Designing a minibinder against YusO

The target is YusO, a putative helix-turn-helix transcriptional regulator. The site spans helices, strands and an adjoining loop, and mixes nonpolar side chains with charged ones.

Target sequence: MAAKQVEQALVQQWRDILALHARTQCELDRALHEHGLCGSDFEVLDILAGALRGCSCRIQEIAERVHLSQSALSRLIARLEREGLAERGLCAEDRRGVRVSLTEKGRALHDEILPVQRAVLARMLTRD

The starting minibinder has 93 residues: GLSYAELLTRLEGATARAEQIDLLLRLNRARDGVGDPVLYRRFKRVKERLGRLFVRRMREEGDDPDDIAIRADYFRSQIELLEEAFAAAQRAQ

The predicted pose of the binder on its target:
């Protein structure tokens, strides 16, 4: 009896986490829409901005961090390239890798929207 | 520096991987010849050839299929970007 009550509480906790995540993503997408981005776009920009200046990230590494399929990530990166925010490249020393780096325009946009994204997170994740 | 046409001529003749990558990346950034139909067709053709070559080399070397797919997608996307840039340049005329 007590074990079944604990199980039910865990399932409800899980559902509450999913609901909070969904509402938070909706607010992120809304806040970033005027910049032509969604929440997933920002997550990729944020990862690239966190890399050391002059460094690039392999696509496989990015995909693992943002929890997207490689095909979904490739389409997202292609969109960022069309907007001049990111670029893909090859490296002679890394014959296997396709690397992604942030352009100057992409860095400037990330700097502009970072406080907007952080404000949404603070509002959604720390307030009831 | 070298003109877009000069870089493209060098890329078409390059056989070393490091030189091919260097010229490819320089041309991808350069943009100033992207609206010229002759240069556009030449660059598209060499991108297609290099894409097949690099993928073939990875397969022959036994590379991970996922890495091969990512490389193939890079070239496909770069060709699409070139096509879009050419179309935009044609509309601006």
């Amino acid at each position: 009896m007590a074990a079944k009550q604990v199980e039910q509480a865990l399932v409800q906790q899980w559902r509450d986490i999913l609901a909070l995540h969904a509402r938070t993503q909706c607010e992120l997408d809304r806040a970033l829409h005027e910049h032509g981005l969604c929440g997933s776009d920002f997550e990729v920009l944020d990862i690239l901005a966190g890399a050391l200046r002059g460094c690039s990230c392999r696509i496989q590494e990015i995909a693992e961090r943002v929890h997207l399929s490689q095909s979904a990530l490739s389409r997202l990166i292609a969109r960022l390239e069309r907007e001049g925010l990111a670029e893909r490249g090859l490296c002679a020393e890394d014959r296997r890798g396709v690397r992604v780096s942030l352009t100057e325009k992409g860095r400037a946009l990330h700097d502009e929207i970072l406080p907007v994204q952080r404000a949404v997170l603070a509002r959604m994740l720390t307030r009831d | 520096g070298l003109s877009y046409a000069e870089l493209l001529t060098r890329l078409e003749g390059a056989t070393a991987r490091a030189e091919q990558i260097d010229l490819l990346l320089r041309l991808n950034r350069a943009r100033d010849g992207v609206g010229d139909p002759v240069l556009y067709r030449r660059f598209k053709r060499v991108k297609e050839r290099l894409g097949r070559l690099f993928v073939r080399r990875m397969r022959e070397e036994g590379d991970d299929p996922d890495d091969i797919a990512i490389r193939a997608d890079y070239f496909r996307s770069q060709i699409e970007l070139l096509e879009e840039a050419f179309a935009a340049a044609q509309r601006a005329q």

All structures and changes in binding described here come from computation, not experiment. Each variant makes substitutions in the best binder so far, the current lead, and is compared with it.

What happens with phenylalanine in place of Ile21 and aspartate in place of Glu61? Predicted affinity is far lower, and no reliable bound arrangement emerges. Ile21 had rested against target Leu90 and Ala92, while Glu61 formed a salt bridge with target Arg95. The ring may be too bulky or the acid too short; their effects cannot be separated.

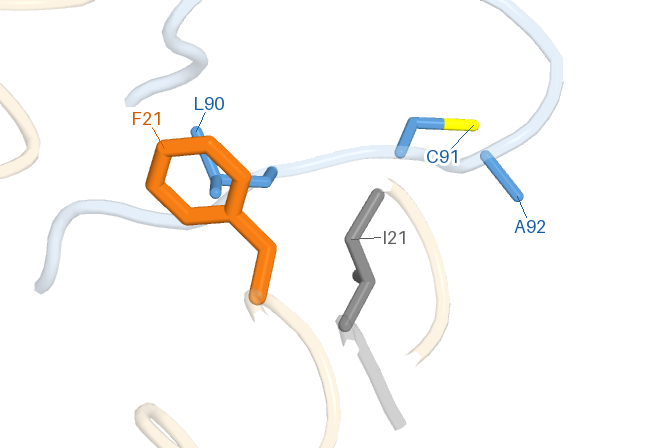
Phenylalanine (orange) in place of Ile21 (gray), overlaid on the earlier pose near target Leu90 and Ala92 (blue). Dashes in these pictures mark polar contacts in a single prediction; only those that persist from model to model count as bonds in the text.

How does arginine fare in place of Gln78? It is predicted to be very damaging. Glutamine had hydrogen-bonded to target Glu81, and the variant cannot be placed with confidence. Arginine might seem a natural partner for that acid, but its length or the nearby target Arg88 may work against it.

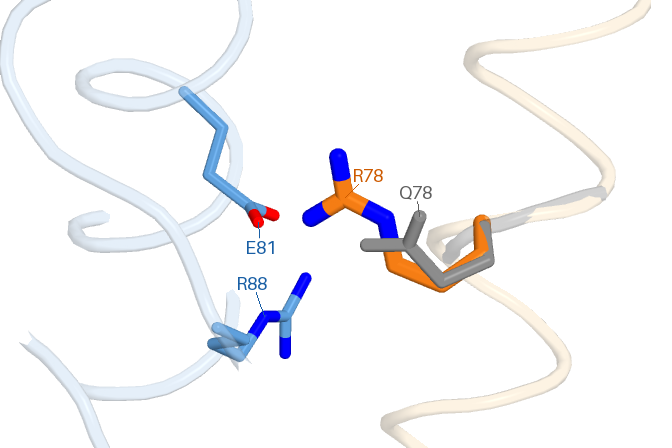
Arginine in place of Gln78, overlaid on the earlier pose beside target Glu81 and Arg88.

What about leucine in place of Asp73? This is a far poorer predicted binder, with no dependable pose. Aspartate had a hydrogen bond to target Ser74 and a salt bridge to target Arg88. Leucine can make neither, which probably explains the loss.

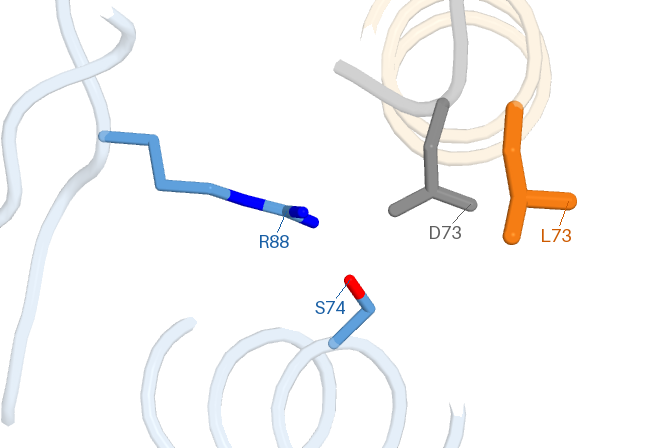
Leucine in place of Asp73, overlaid on the earlier pose beside target Ser74 and Arg88.

What follows from glutamate in place of Arg57 and phenylalanine in place of Ile70? The pair is predicted to strengthen binding, and both enter the current lead. Like isoleucine, Phe70 lies against target Ile59 and Gln70, but it trades target Val98 for Gln60 and Leu73. Glu57 grazes target Arg95, whereas Arg57 had no lasting contact. Broader packing or a more suitable charge could be responsible.

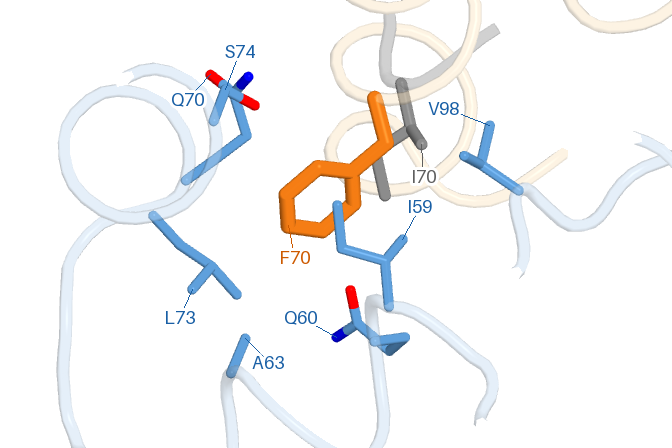
Phenylalanine in place of Ile70, among target Ile59, Gln60, Gln70, Leu73 and Val98.

What do threonine in place of Val34 and tyrosine in place of Arg71 do? Together they are predicted to be helpful, and both are kept. Arg71 had touched target Leu90 and hydrogen-bonded to the backbone of target Arg95; tyrosine instead packs against target Leu90, Arg95 and Val98. Binder Phe54 and Met58 lose contacts. Position 34 stays off the interface, so tyrosine is the likelier contributor, though it is not tested alone.

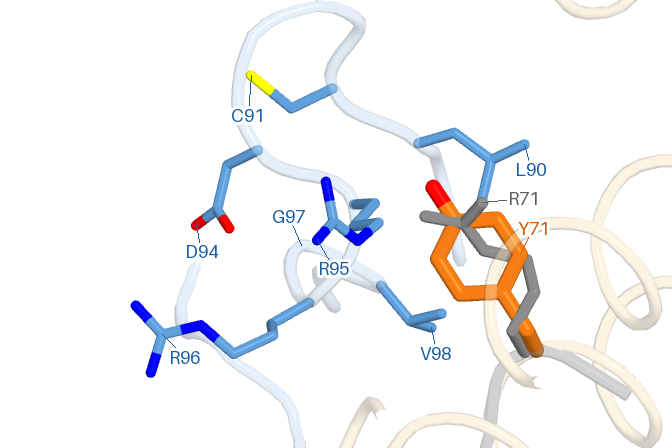
Tyrosine in place of Arg71, near target Leu90, Arg95 and Val98.

How does the binder respond to asparagine in place of Asp63 and leucine in place of Ser77? Predicted affinity is much lower, and the binder's placement becomes uncertain. Asp63 had paired with target Arg95, and Ser77 had hydrogen-bonded to target Glu81 and Arg88. Losing the charge, the hydroxyl or both could account for the drop.

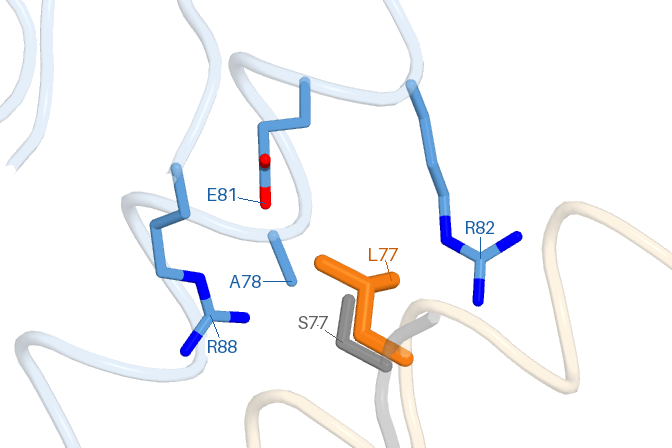
Leucine in place of Ser77, near target Glu81, Arg82 and Arg88.

What comes of glutamate in place of Ala5 and isoleucine in place of Phe70? They are predicted to be harmless but bring no clear gain, so the current lead stays. Position 5 makes no steady contact either way. Isoleucine keeps the ring's partners except target Leu73, while some contacts shift elsewhere. This suggests that position 70 need not be aromatic.

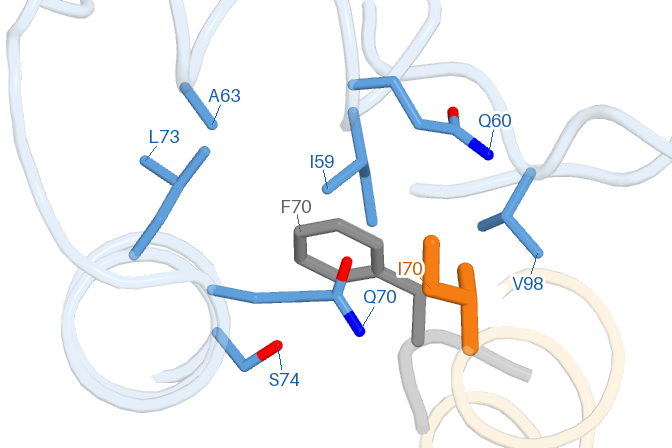
Isoleucine in place of Phe70, among target Ile59, Gln60, Gln70, Leu73 and Val98.

And glutamine in place of Glu61, with threonine in place of Ala69? The combination is predicted to weaken binding. Position 61 exchanges its salt bridge and packing with target Arg95 for a hydrogen bond, while position 69 still meets target Gln70. The lost charge is a plausible cause, although threonine may share the blame.

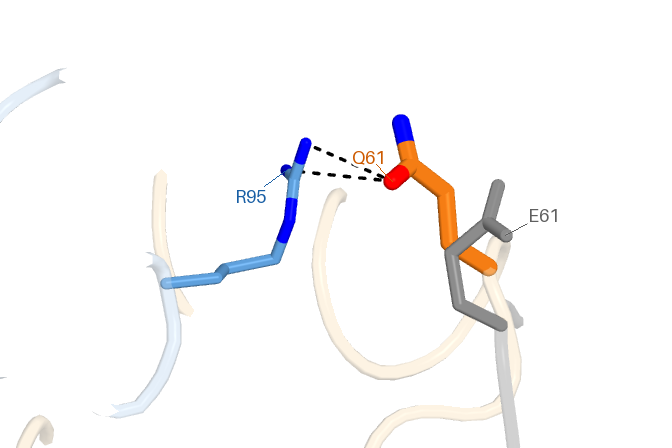
Glutamine in place of Glu61, beside target Arg95.

What is the effect of glycine in place of Met58 and arginine in place of Phe70? They are predicted to be severely harmful, leaving no convincing complex. Met58 had only brushed target Arg95, but Phe70 had nestled among target Ile59, Gln60, Gln70, Leu73 and Val98. A charge probably suits that partly nonpolar patch badly, and glycine may loosen the binder's third helix.

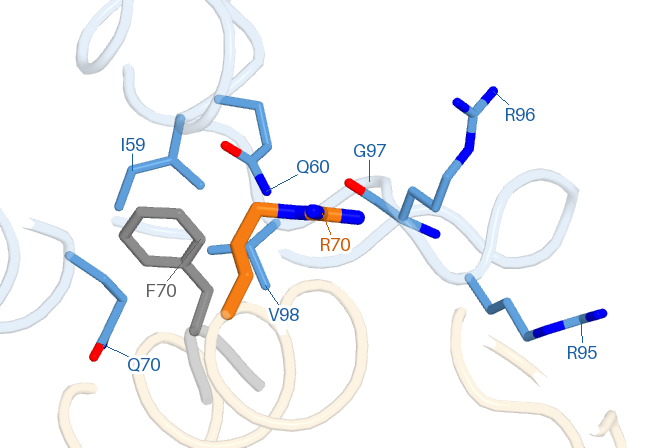
Arginine in place of Phe70, overlaid on the earlier pose near target Ile59, Gln70 and Val98.

How does isoleucine do in place of Tyr71? It makes a better predicted binder, which becomes the current lead. Of tyrosine's partners, isoleucine keeps only target Val98, and binder Glu61 loses its salt bridge. However, binder Phe54, Met58 and Asp66 now reach target Leu90, Arg96 and Gln70, respectively. A more compact side chain may let its neighbors settle closer.

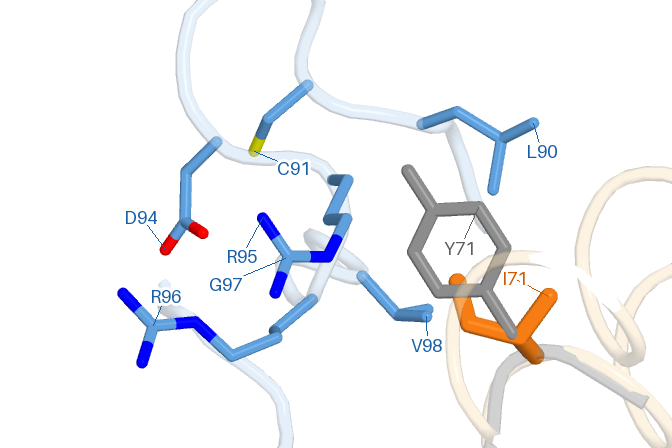
Isoleucine in place of Tyr71, near target Leu90, Arg95 and Val98.

What about valine in place of Ile71? Predicted affinity is lower. Packing against target Val98 gives way to glancing contact with target Leu90, Arg95 and Val98. Salt bridges form elsewhere, but binder Arg17 comes close to the like-charged target Arg95, and some packing on target Gln70 is lost. Valine, one carbon smaller, seems too short to fill the space.

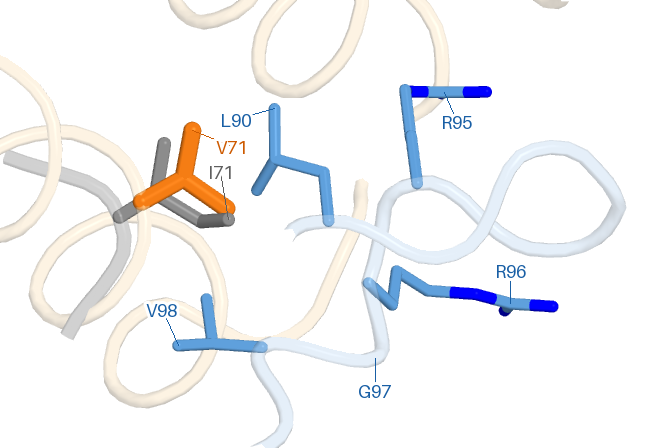
Valine in place of Ile71, near target Leu90, Arg95 and Val98.

What happens with glutamate in place of Asp67 and arginine in place of Phe75? The pair is predicted to weaken binding greatly, and no trustworthy pose is found. Asp67 had leaned on target Arg96, and Phe75 on target Leu90. Putting a charge against that leucine is a likely problem, but the longer acid may also matter.

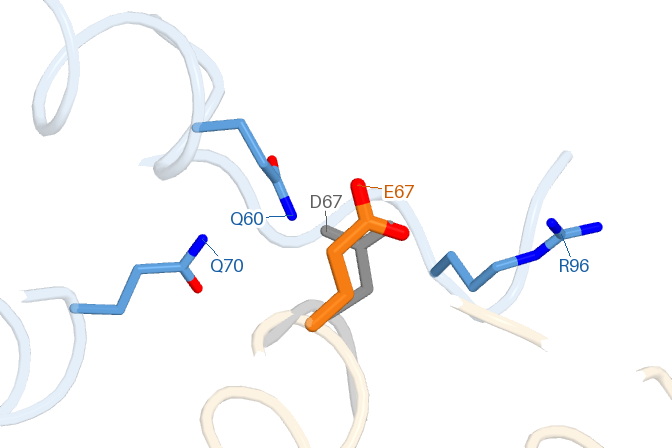
Glutamate in place of Asp67, near target Gln60, Gln70 and Arg96.

What does phenylalanine do in place of Tyr74? It is predicted to be harmful. The ring still lies on target Arg88 and Leu90 and adds target Gly89, while binder Glu61 and Asp67 lose packing against the target's loop. The hydroxyl appears useful, though the local contacts do not show why.

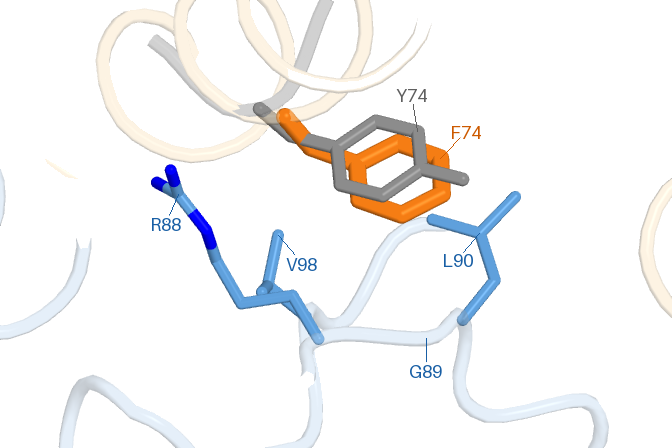
Phenylalanine in place of Tyr74, beside target Arg88, Gly89 and Leu90.

How does aspartate fare in place of Leu25? The substitution is predicted to be advantageous and joins the current lead. Leu25 had no steady contact by this stage, and aspartate only skims target Gly89. Elsewhere, binder Glu61 and Asp63 gain salt bridges to target Arg95 and Arg96, respectively. The benefit may be indirect, perhaps from extra negative charge near an arginine-rich surface.

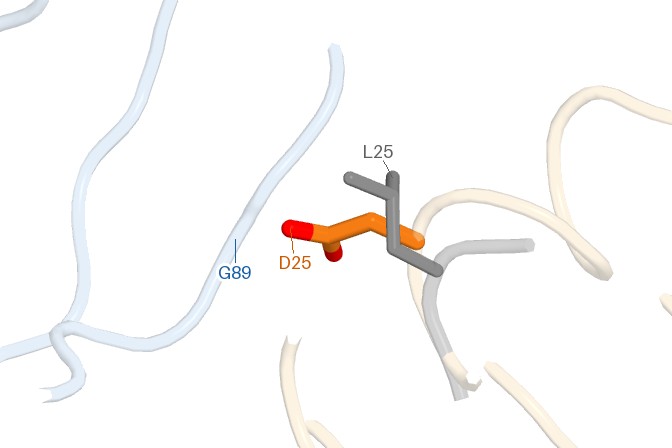
Aspartate in place of Leu25, near target Gly89.

What results from proline in place of Asp73 and histidine in place of Glu84? The variant is a much poorer predicted binder. Asp73 had hydrogen-bonded to target Gln70 and Ser74, whereas proline scarcely reaches target Ser74 and Arg88. Histidine gives up the salt bridge and packing with target Arg82. Either loss could matter, and proline may also distort the binder's fourth helix.

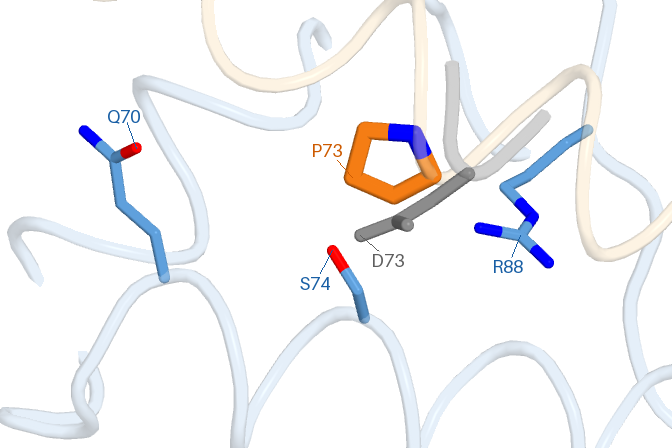
Proline in place of Asp73, near target Gln70, Ser74 and Arg88.

What about tyrosine in place of Asp73? It is predicted to be damaging. Tyrosine still touches target Ser74 but loses the hydrogen bonds to it and to target Gln70. Taken with the leucine and proline variants, this suggests that the position favors a short polar side chain.

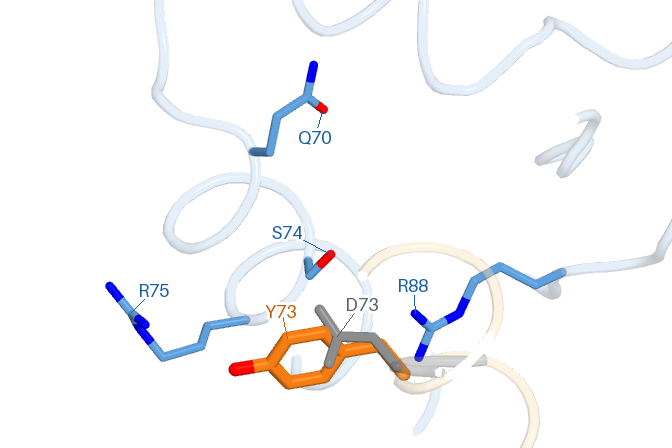
Tyrosine in place of Asp73, near target Gln70, Ser74, Arg75 and Arg88.

The best design overall carries aspartate in place of Leu25, threonine in place of Val34, glutamate in place of Arg57, phenylalanine in place of Ile70 and isoleucine in place of Arg71. It is a far better predicted binder than the starting design, and its interface is modelled with confidence.

Its sequence is: GLSYAELLTRLEGATARAEQIDLLDRLNRARDGTGDPVLYRRFKRVKERLGRLFVREMREEGDDPDDIAFIADYFRSQIELLEEAFAAAQRAQ

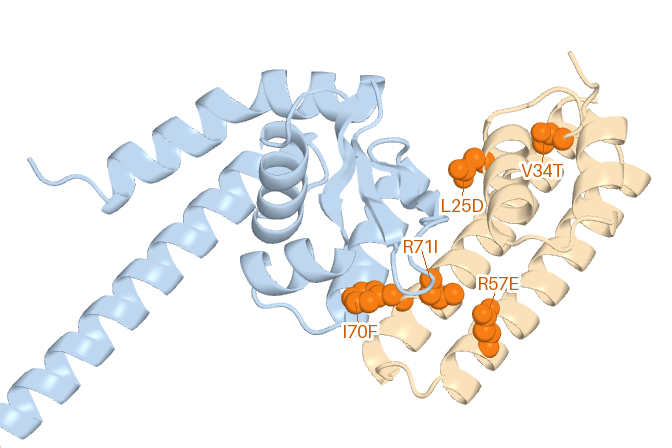
The final complex, with the target pale blue, the binder pale orange and side chains that differ from the start as orange spheres.

What does YusO want from a binder? The predictions favor a nonpolar center carried mainly by the binder's fourth helix. Position 70 takes phenylalanine or isoleucine against target Ile59 and Gln70. At 71, isoleucine suits target Val98 better than the larger tyrosine or smaller valine. Binder Ile21, Phe54, Tyr74 and Phe75 surround target Leu90, with tyrosine preferred to phenylalanine at 74.

Around that center, the predictions favor small hydrogen-bonding residues and acids. Binder Asp73 meets target Gln70 and Ser74, and binder Ser77 meets target Glu81 and Arg88. Binder Glu61 and Asp63 face the target loop bearing Arg95 and Arg96, binder Glu80 and Glu84 pair with target Arg82, and aspartate is preferred to leucine at binder position 25. Avoid leucine or tyrosine at 73 and arginine at 78. Arginine at 70 or 75, phenylalanine at 21, leucine at 77, helix-breaking residues and removal of the interface acids also look unfavorable, though that evidence comes mostly from paired substitutions.